# Mutations of an antibody Fv against a MoaD/ThiS family protein

The target is a MoaD/ThiS family protein from Gemmatimonadota, or possibly one domain of it.

Target sequence: MTTPVRVFVNERPLEVPAGATARDAVRAADRGLERRLDDGSAYLTDGRGIRLAPETPLTAGSILRVVVTARQRIEGVDAHS

Starting antibody Fv: VH: EVKLLESGGGLVQPGGSLKLSCAASGFTFKDYEMNWVRQAPGKGLEWIGEIATNPFIINYTPSLKDKFIISRDNAKNTLYLQMIKVRSEDTALYYCVRVLQPDGQLSSWGQGTLVTVSA VL: QAVVTQESALTTSPGETVTLTCRSSTGAVTDDHSPNWVQEKPDHLFTGLIGGTSKRVPGVPARFSGSLIGDKAALTITGAQTEDEAIYFCALEYKTYDVFGGGTKLTVL

Structure prediction before any mutation:
Amino acid sequence: MTTPVRVFVNERPLEVPAGATARDAVRAADRGLERRLDDGSAYLTDGRGIRLAPETPLTAGSILRVVVTARQRIEGVDAHS
Amino acid sequence: EVKLLESGGGLVQPGGSLKLSCAASGFTFKDYEMNWVRQAPGKGLEWIGEIATNPFIINYTPSLKDKFIISRDNAKNTLYLQMIKVRSEDTALYYCVRVLQPDGQLSSWGQGTLVTVSA
Amino acid sequence: QAVVTQESALTTSPGETVTLTCRSSTGAVTDDHSPNWVQEKPDHLFTGLIGGTSKRVPGVPARFSGSLIGDKAALTITGAQTEDEAIYFCALEYKTYDVFGGGTKLTVL
């Protein structure tokens, strides 16, 4: 039994289970943002702008930024970041 | 072939609780997001919530958050819906739905299990 | 709070093309709403048709297509068949949850 941890996704506070990944937190905050991580039209950073892998385990107070690329979405084609 | 079979419906008094099950077969259950959806008599569909492949990532329709608990047991290929302090407006057919990624298709549905809340 | 609106009923004939629409009370429908289309036949037989605006569920006939038209999501049936008589629901995604429309009863005469 573990205490949930408080994290932030694009400044939105939320609680996630202990051991959750950055992807899990993004999914919990916005399904569309998770999809953008998968198709390459967005990427993750920490609060300082340093890139994070979606599988990064989270700790209490983790800050995540989902940065959407400036490209128009094109079905079936990954966007450049 | 994909099969989803809901069970556990029946007559329940207002204020009672009830736990619904959905038995899944024909696919690798743990690899798929699952939804619960309901349909009140003579009405349209209402989305209740989802549970991700990580079974601790769960979202609900905001107005229903405190009324339901979604869970899954991947070892038993079973999805659950716990109903809390039911009210007459919770009378409905309850459907288990398999979701296909990445496009979120609500692909396969069970036949539903009827919950009737009657004083 | 968002309301998703569909035509209550539409009538078509075999071989005709018919388009059902899906509107959001919050504004224009976009790919971020991930429009979904579901068919209901008697008795409460639900089948997914389309998700992600335009992506057919495997096995769904090619006459069913999804798109965005103006500010709405649309389901187009090109060459309607008598077995297409059904109720069609759309669902729109609002970040963490879906909202279904009221459904469109399609009659094929």
């Amino acid at each position: 039994m573990t205490t949930p941890v408080r994290v932030f996704v694009n400044e939105r506070p939320l609680e996630v289970p202990a051991g959750a990944t950055a992807r899990d937190a993004v999914r919990a905050a916005d399904r569309g943002l998770e999809r953008r991580l998968d198709d390459g039209s967005a990427y993750l950073t920490d609060g300082r702008g340093i890139r994070l892998a979606p599988e990064t385990p989270l700790t209490a107070g983790s800050i995540l930024r989902v940065v959407v690329t400036a490209r128009q979405r094109i079905e079936g084609v990954d966007a450049h970041s | 072939e994909v099969k989803l079979l809901e069970s556990g419906g029946g007559l329940v008094q207002p204020g009672g609780s009830l736990k619904l099950s959905c038995a899944a077969s024909g696919f690798t259950f743990k690899d798929y997001e699952m939804n619960w959806v309901r349909q009140a008599p003579g009405k349209g569909l209402e989305w209740i919530g989802e549970i991700a492949t990580n079974p601790f990532i769960i979202n609900y329709t905001p107005s229903l958050k405190d009324k339901f608990i979604i869970s899954r047991d991947n070892a038993k290929n079973t999805l659950y819906l716990q109903m809390i302090k039911v009210r007459s407006e919770d009378t409905a057919l309850y459907y288990c739905v398999r979701v296909l990624q990445p496009d979120g298709q609500l692909s396969s549905w069970g036949q539903g299990t009827l919950v009737t809340v009657s004083a | 709070q968002a309301v998703v609106t569909q035509e209550s009923a539409l009538t078509t004939s075999p071989g005709e093309t018919v388009t059902l629409t899906c509107r959001s009370s919050t504004g224009a429908v976009t790919d971020d709403h991930s429009p979904n289309w579901v068919q209901e036949k008697p008795d409460h037989l639900f089948t997914g048709l389309i998700g992600g605006t335009s992506k057919r569920v495997p096995g769904v006939p090619a006459r069913f297509s999804g798109s965005l038209i103006g500010d709405k999501a649309a389901l187009t049936i090109t060459g309607a068949q008598t077995e297409d008589e059904a109720i069609y629901f759309c669902a729109l995604e609002y970040k963490t949850y879906d909202v279904f429309g009221g459904g469109t009863k399609l009659t094929v005469l």

The site comprises target residues D24, R27, A28, A29, R31, G32, R35 and R36 in helices, with P17 and D30 in loops. Numbering is sequential along each chain. All structures and binding outcomes here are computed, not measured. Each mutant is made from the running best, initially the starting Fv, and compared with it.

## 1. Light-chain Y97P

The light-chain Y97P mutant should bind the target far less tightly than the running best. Y97, in CDR-L3, hydrogen-bonds through its backbone to target R31. The mutant cannot be placed reliably on the target, perhaps because proline's rigid ring distorts the loop.

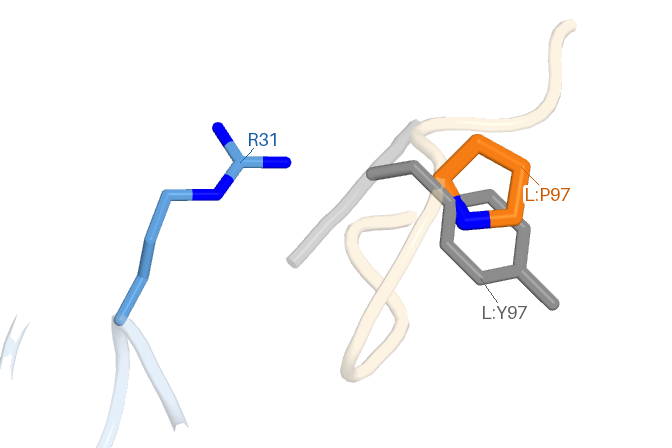
Light-chain Y97P overlaid on the earlier pose near target R31, with the old side chain gray, the new one orange and target residues blue. The close-ups each come from a single predicted structure, whose polar contacts are dashed; some don't hold up in repeat predictions, and the text doesn't count them.

## 2. Heavy-chain F56D and P102L, light-chain S54T

With heavy-chain F56D and P102L and light-chain S54T, predicted binding suffers greatly. F56 in CDR-H2 rests against target P17, P102 in CDR-H3 grazes target R35, and S54 in CDR-L2 has no persistent contact. No dependable complex emerges. Aspartate seems a poor partner for a nonpolar proline ring, but the mutations' effects cannot be separated.

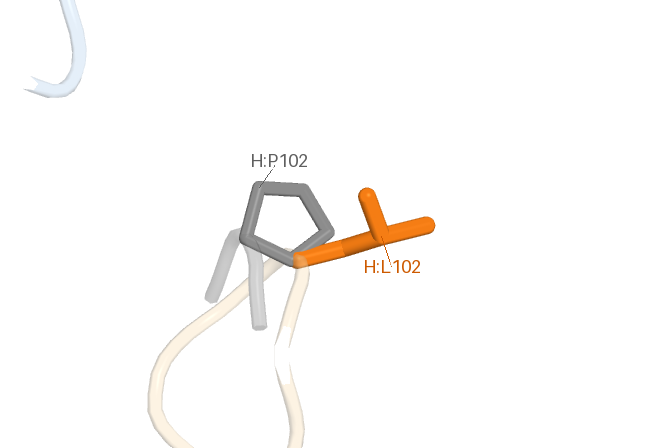
Heavy-chain P102L overlaid on the earlier pose, with no target residue close enough to draw.

## 3. Heavy-chain P102A, light-chain K95Q and Y97N

In the mutant combining heavy-chain P102A with light-chain K95Q and Y97N, modelled recognition of the target is much poorer. K95 in CDR-L3 lies against target D30 and forms a backbone-to-backbone hydrogen bond with target R31, which Y97 also holds. The mutant's placement is uncertain; a disturbed CDR-L3 is plausible, though no mutation is isolated.

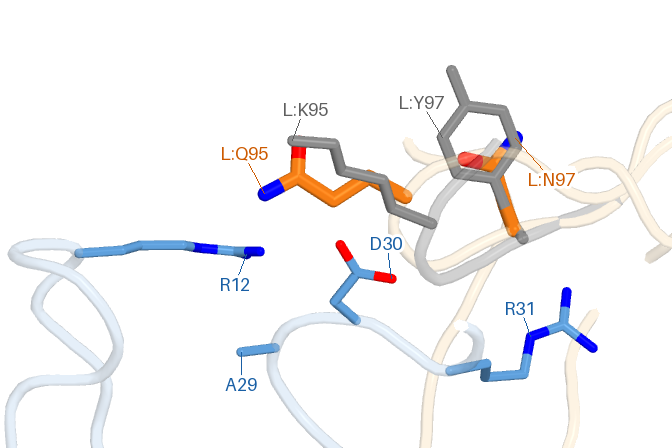
Light-chain K95Q and Y97N overlaid on the earlier pose near target R12, A29, D30 and R31.

## 4. Light-chain K95Y

Light-chain K95Y appears highly detrimental to predicted binding. No trustworthy geometry is found for the complex. A flexible, positive side chain probably suits acidic target D30 better than a bulky neutral ring does.

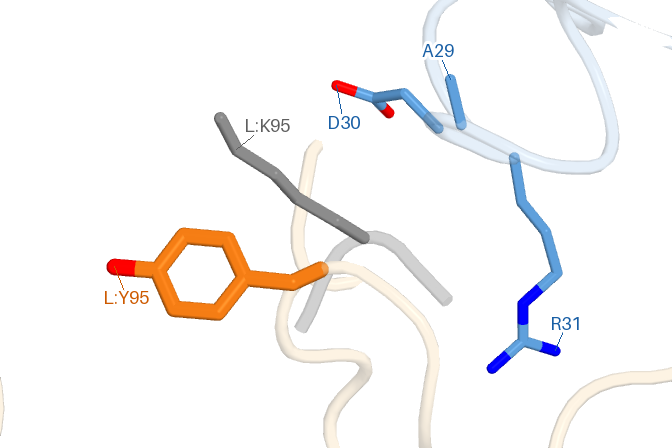
Light-chain K95Y overlaid on the earlier pose near target A29, D30 and R31.

## 5. Light-chain D32F

Carrying light-chain D32F, the binder is expected to interact more weakly with the target than the running best does. D32 in CDR-L1 forms a salt bridge with target R36, whereas phenylalanine lies against target R36, V68 and R73. The broader packing apparently does not repay the lost charge pairing.

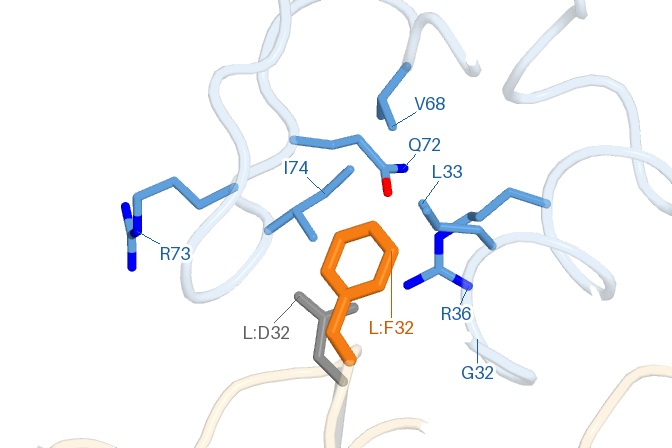
Light-chain D32F among target residues including R36, V68 and R73.

## 6. Heavy-chain E50V

The heavy-chain E50V mutant is predicted to bind far less tightly than the running best. E50 in CDR-H2 forms salt bridges with target R27 and R31 and also nestles against R31. Short, nonpolar valine cannot balance these arginines, which may be why no reliable complex is obtained.

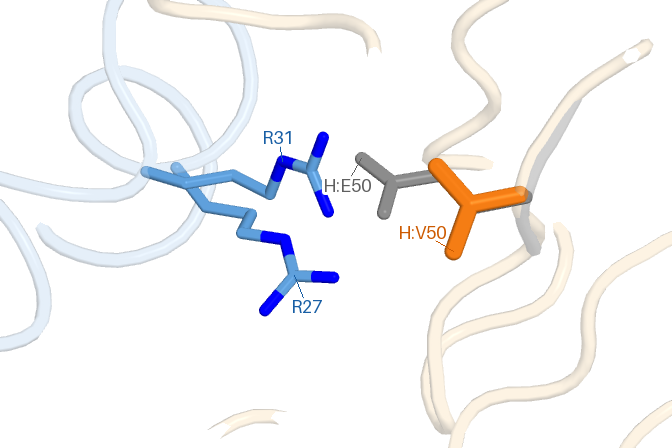
Heavy-chain E50V overlaid on the earlier pose near target R27 and R31.

## 7. Heavy-chain T53K

With heavy-chain T53K, computed binding improves. Neither threonine nor lysine at this CDR-H2 position touches the target consistently. Light-chain T96 gains a backbone hydrogen bond to target R31, but the contacts do not explain how the lysine helps. T53K is carried forward.

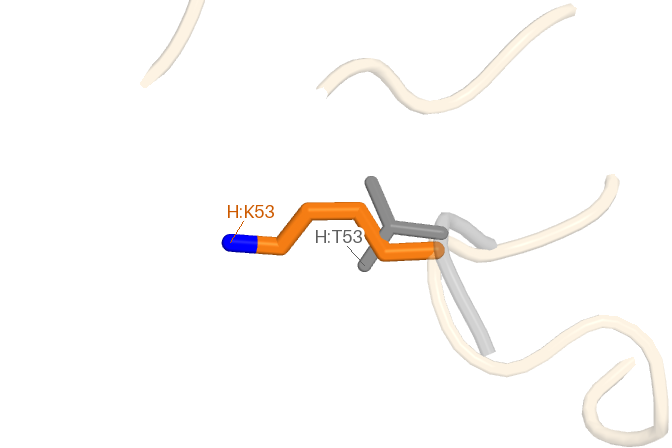
Heavy-chain T53K, with no target residue close enough to draw.

## 8. Light-chain K95R

In the light-chain K95R mutant, predicted recognition is essentially unchanged. Arginine keeps lysine's contact with target D30 and its backbone bond to target R31. It adds a salt bridge with D30 but approaches the positive target R12, and these effects may cancel. K95 stays.

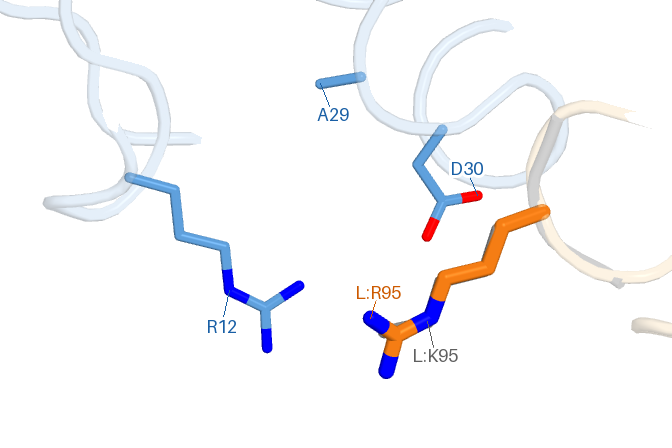
Light-chain K95R near target R12, A29 and D30.

## 9. Light-chain T96R

Light-chain T96R appears very damaging to modelled binding. T96 in CDR-L3 touches target A29 and bonds through its backbone to target R31. Arginine contacts target A28 as well as A29, but loses that bond, while heavy-chain A52 leaves target R27. It also approaches target R12, here without a compensating salt bridge, so repulsion probably contributes.

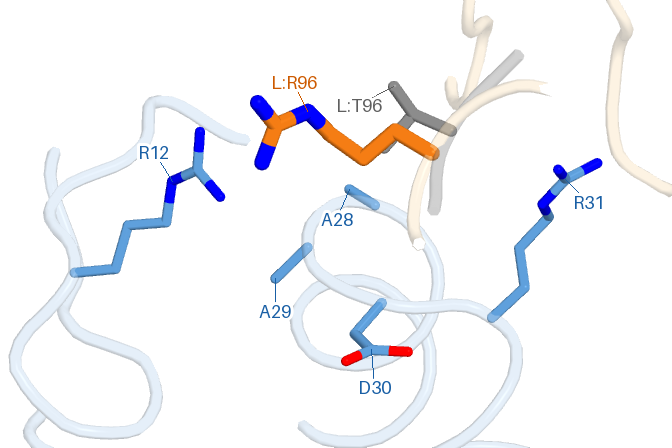
Light-chain T96R near target R12, A28, A29, D30 and R31.

## 10. Heavy-chain E33F

Carrying heavy-chain E33F, the binder forms a weaker predicted interaction than the running best. E33 in CDR-H1 both lies against target R27 and forms a salt bridge with it; phenylalanine keeps only the packing. Heavy-chain E50 and A52 also lose their packing against target R31 and R27, respectively. R27 seems to prefer a carboxylate to a ring.

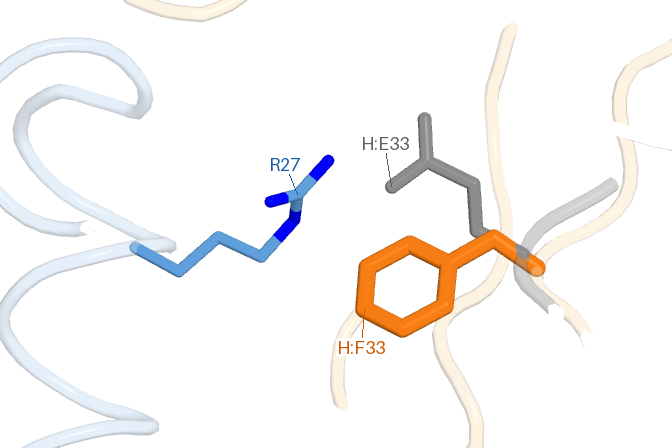
Heavy-chain E33F beside target R27.

## 11. Light-chain E93D

The light-chain E93D mutant should bind more tightly than the running best. In this complex, E93 in CDR-L3 forms salt bridges with target R31 and R35, rests against R31 and hydrogen-bonds to the backbone of target G32. Aspartate keeps only the salt bridges. Backbone hydrogen bonds to R31 are gained at light-chain K95 and Y97 and lost at T96, suggesting that the shorter acid lets the loop settle more favorably. E93D is carried forward.

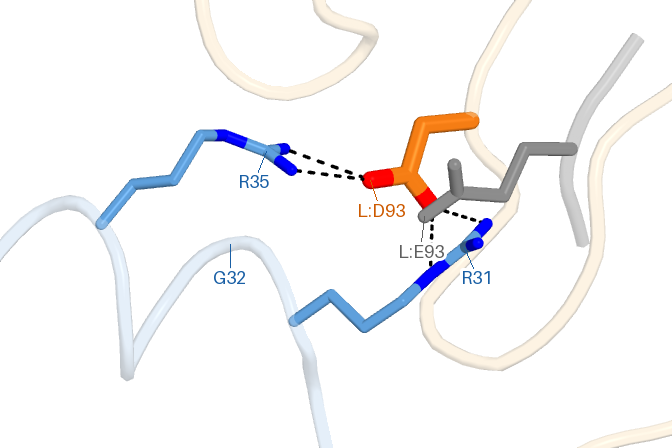
Light-chain E93D near target R31, G32 and R35.

## 12. Heavy-chain I57M and P102A, light-chain S34N

With heavy-chain I57M and P102A and light-chain S34N, expected binding improves. In CDR-H2, M57 keeps isoleucine's contacts with target P17 and D24 but not R27. A102 gives up proline's marginal contact with target R35, while N34 in CDR-L1 sits against that arginine, which serine only brushed. This closer fit may help, but no mutation can be credited alone. All three are carried forward.

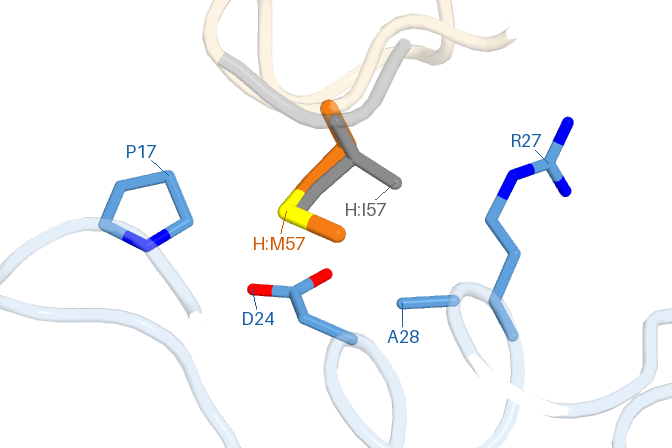
Heavy-chain I57M near target P17, D24, R27 and A28.

## 13. Light-chain D32R, N34S and D98S

In the light-chain D32R, N34S and D98S mutant, computed recognition is far poorer. D32R removes the salt bridge with target R36 and a backbone hydrogen bond to target R35, and N34S loosens the contact with R35. In CDR-L3, D98S reduces a salt bridge with target R31 to a hydrogen bond. Together they make the binder more positive opposite a row of arginines, a likely cause of the decline.

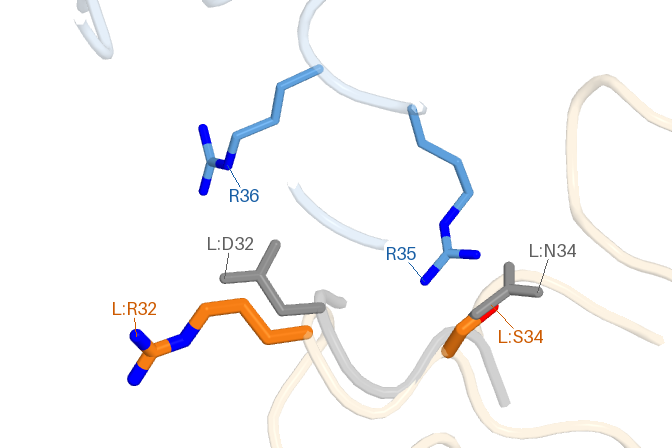
Light-chain D32R and N34S near target R35 and R36.

## 14. Light-chain D98N

Light-chain D98N appears detrimental to predicted binding. Asparagine hydrogen-bonds to target R31 where aspartate formed a salt bridge. Because these side chains are nearly identical in shape, the result points to the charge itself.

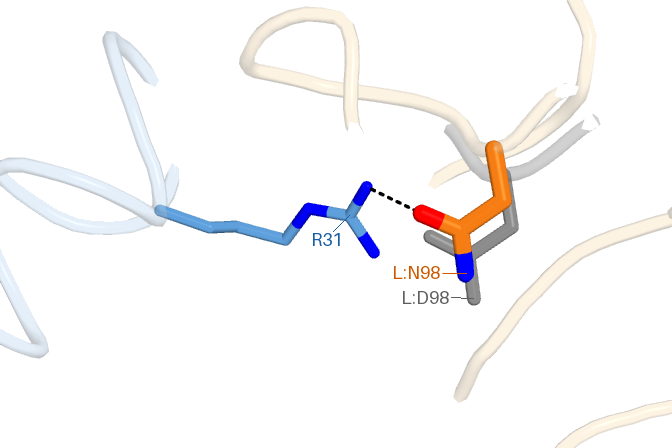
Light-chain D98N beside target R31.

## 15. Heavy-chain N59H

Carrying heavy-chain N59H, the binder forms a modelled interaction that roughly matches that of the running best. N59 in CDR-H2 only skims target R27 and R31. Histidine lies against both and against target A28, hydrogen-bonding to the A28 backbone, and heavy-chain M57 also reaches A28. Why these added contacts bring no clear gain is unexplained. N59 stays.

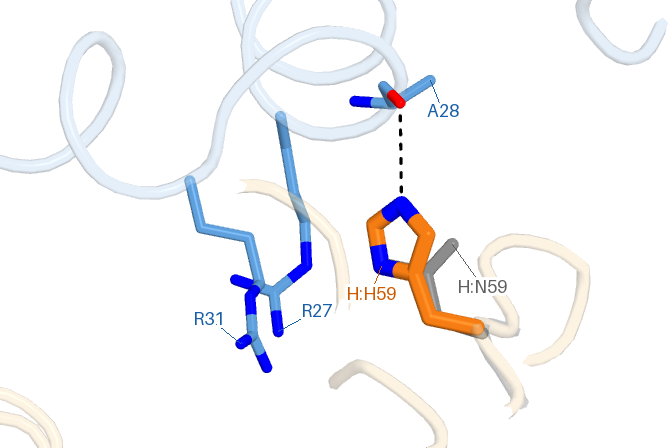
Heavy-chain N59H near target R27, A28 and R31.

## 16. Heavy-chain E33S, light-chain D32S and D98I

The mutant with heavy-chain E33S and light-chain D32S and D98I should bind far less tightly than the running best. Salt bridges with target R27, R36 and R31 give way, respectively, to a hydrogen bond, a glancing touch and simple packing. R31 also loses its packing with heavy-chain E50 and backbone bonds from light-chain K95 and Y97. The combined loss of negative charge is the likely cause.

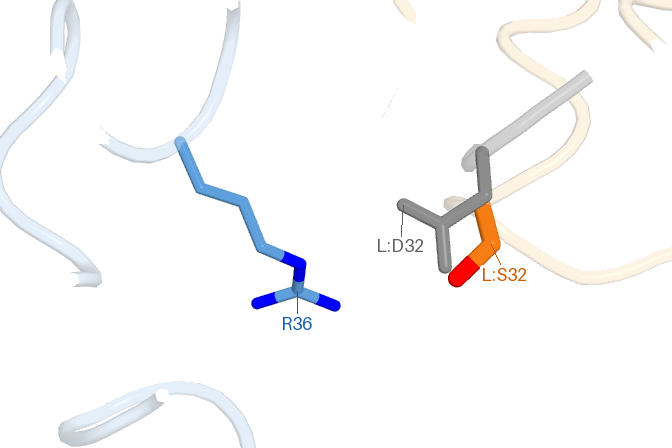
Light-chain D32S beside target R36.

## 17. Heavy-chain E50Y, light-chain N34P and D98I

With heavy-chain E50Y and light-chain N34P and D98I, predicted binding suffers severely. Y50, P34 and I98 lie against target R27, R35 and R31, respectively, but the salt bridges of E50 and D98 are gone. The binder shifts: heavy-chain E33 pairs with R31 and light-chain H33 hydrogen-bonds to target D30, while heavy-chain A52 leaves R27 and light-chain D32 and K95 lose backbone bonds. The new contacts seem unable to replace the missing acids, though individual effects are unresolved.

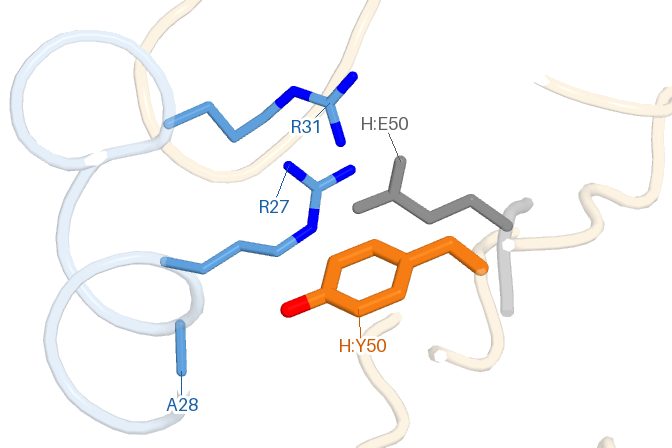
Heavy-chain E50Y near target R27, A28 and R31.

## 18. Light-chain D93K

In the light-chain D93K mutant, expected recognition is far poorer. D93 bridges target R31 and R35, and lysine would probably repel both. The mutant has no well-defined position on the target.

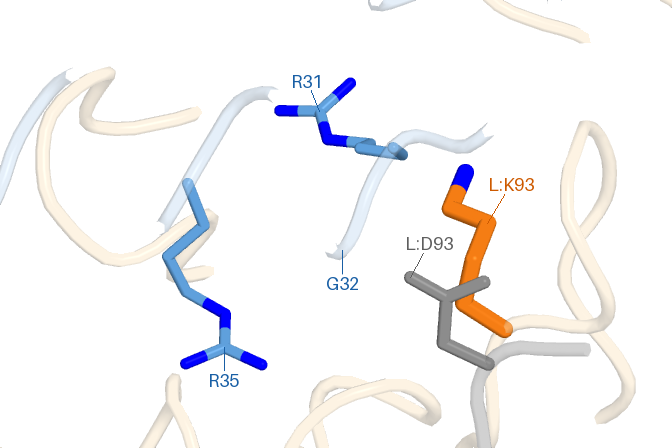
Light-chain D93K overlaid on the earlier pose near target R31, G32 and R35.

## The best design and what the target favors

The best design is mutant 12, carrying heavy-chain T53K, I57M and P102A and light-chain S34N and E93D. Its interface is confidently modelled, and its predicted binding is far better than that of the starting Fv.

Best design: VH: EVKLLESGGGLVQPGGSLKLSCAASGFTFKDYEMNWVRQAPGKGLEWIGEIAKNPFMINYTPSLKDKFIISRDNAKNTLYLQMIKVRSEDTALYYCVRVLQADGQLSSWGQGTLVTVSA VL: QAVVTQESALTTSPGETVTLTCRSSTGAVTDDHNPNWVQEKPDHLFTGLIGGTSKRVPGVPARFSGSLIGDKAALTITGAQTEDEAIYFCALDYKTYDVFGGGTKLTVL

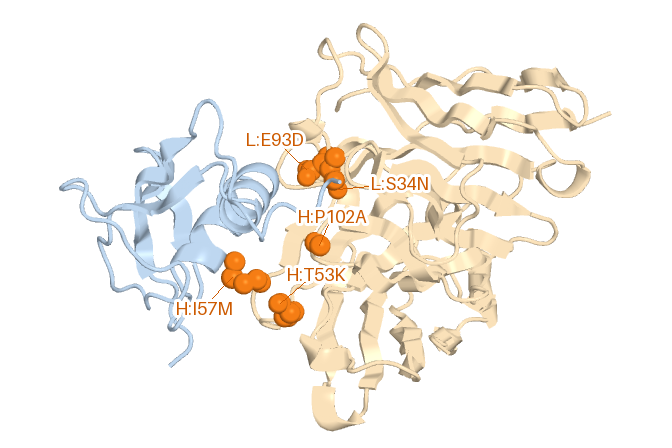
The whole final complex, with the target pale blue, the binder pale orange and side chains that differ from the start as orange spheres.

Above all, the predictions favor acidic side chains facing the target's arginines: heavy-chain E33 for R27, heavy-chain E50 for R27 and R31, light-chain D98 for R31, and light-chain D32 for R36. Light-chain position 93, between target R31 and R35, favors aspartate over glutamate.

Around these charges, the favored design holds target R31 with the CDR-L3 backbone at positions 95 and 97, and light-chain 95 suits lysine or arginine beside target D30. Heavy-chain F56 and M57 cover target P17, heavy-chain N54 hydrogen-bonds to target D24, and light-chain N34 meets target R35, although none of these is tested alone. Lysine at heavy-chain 53 is favored without a direct contact.

The predictions argue against neutralizing or reversing the interface acids, even in exchange for more packing, and against tyrosine at light-chain 95, arginine at light-chain 96 and proline at light-chain 97.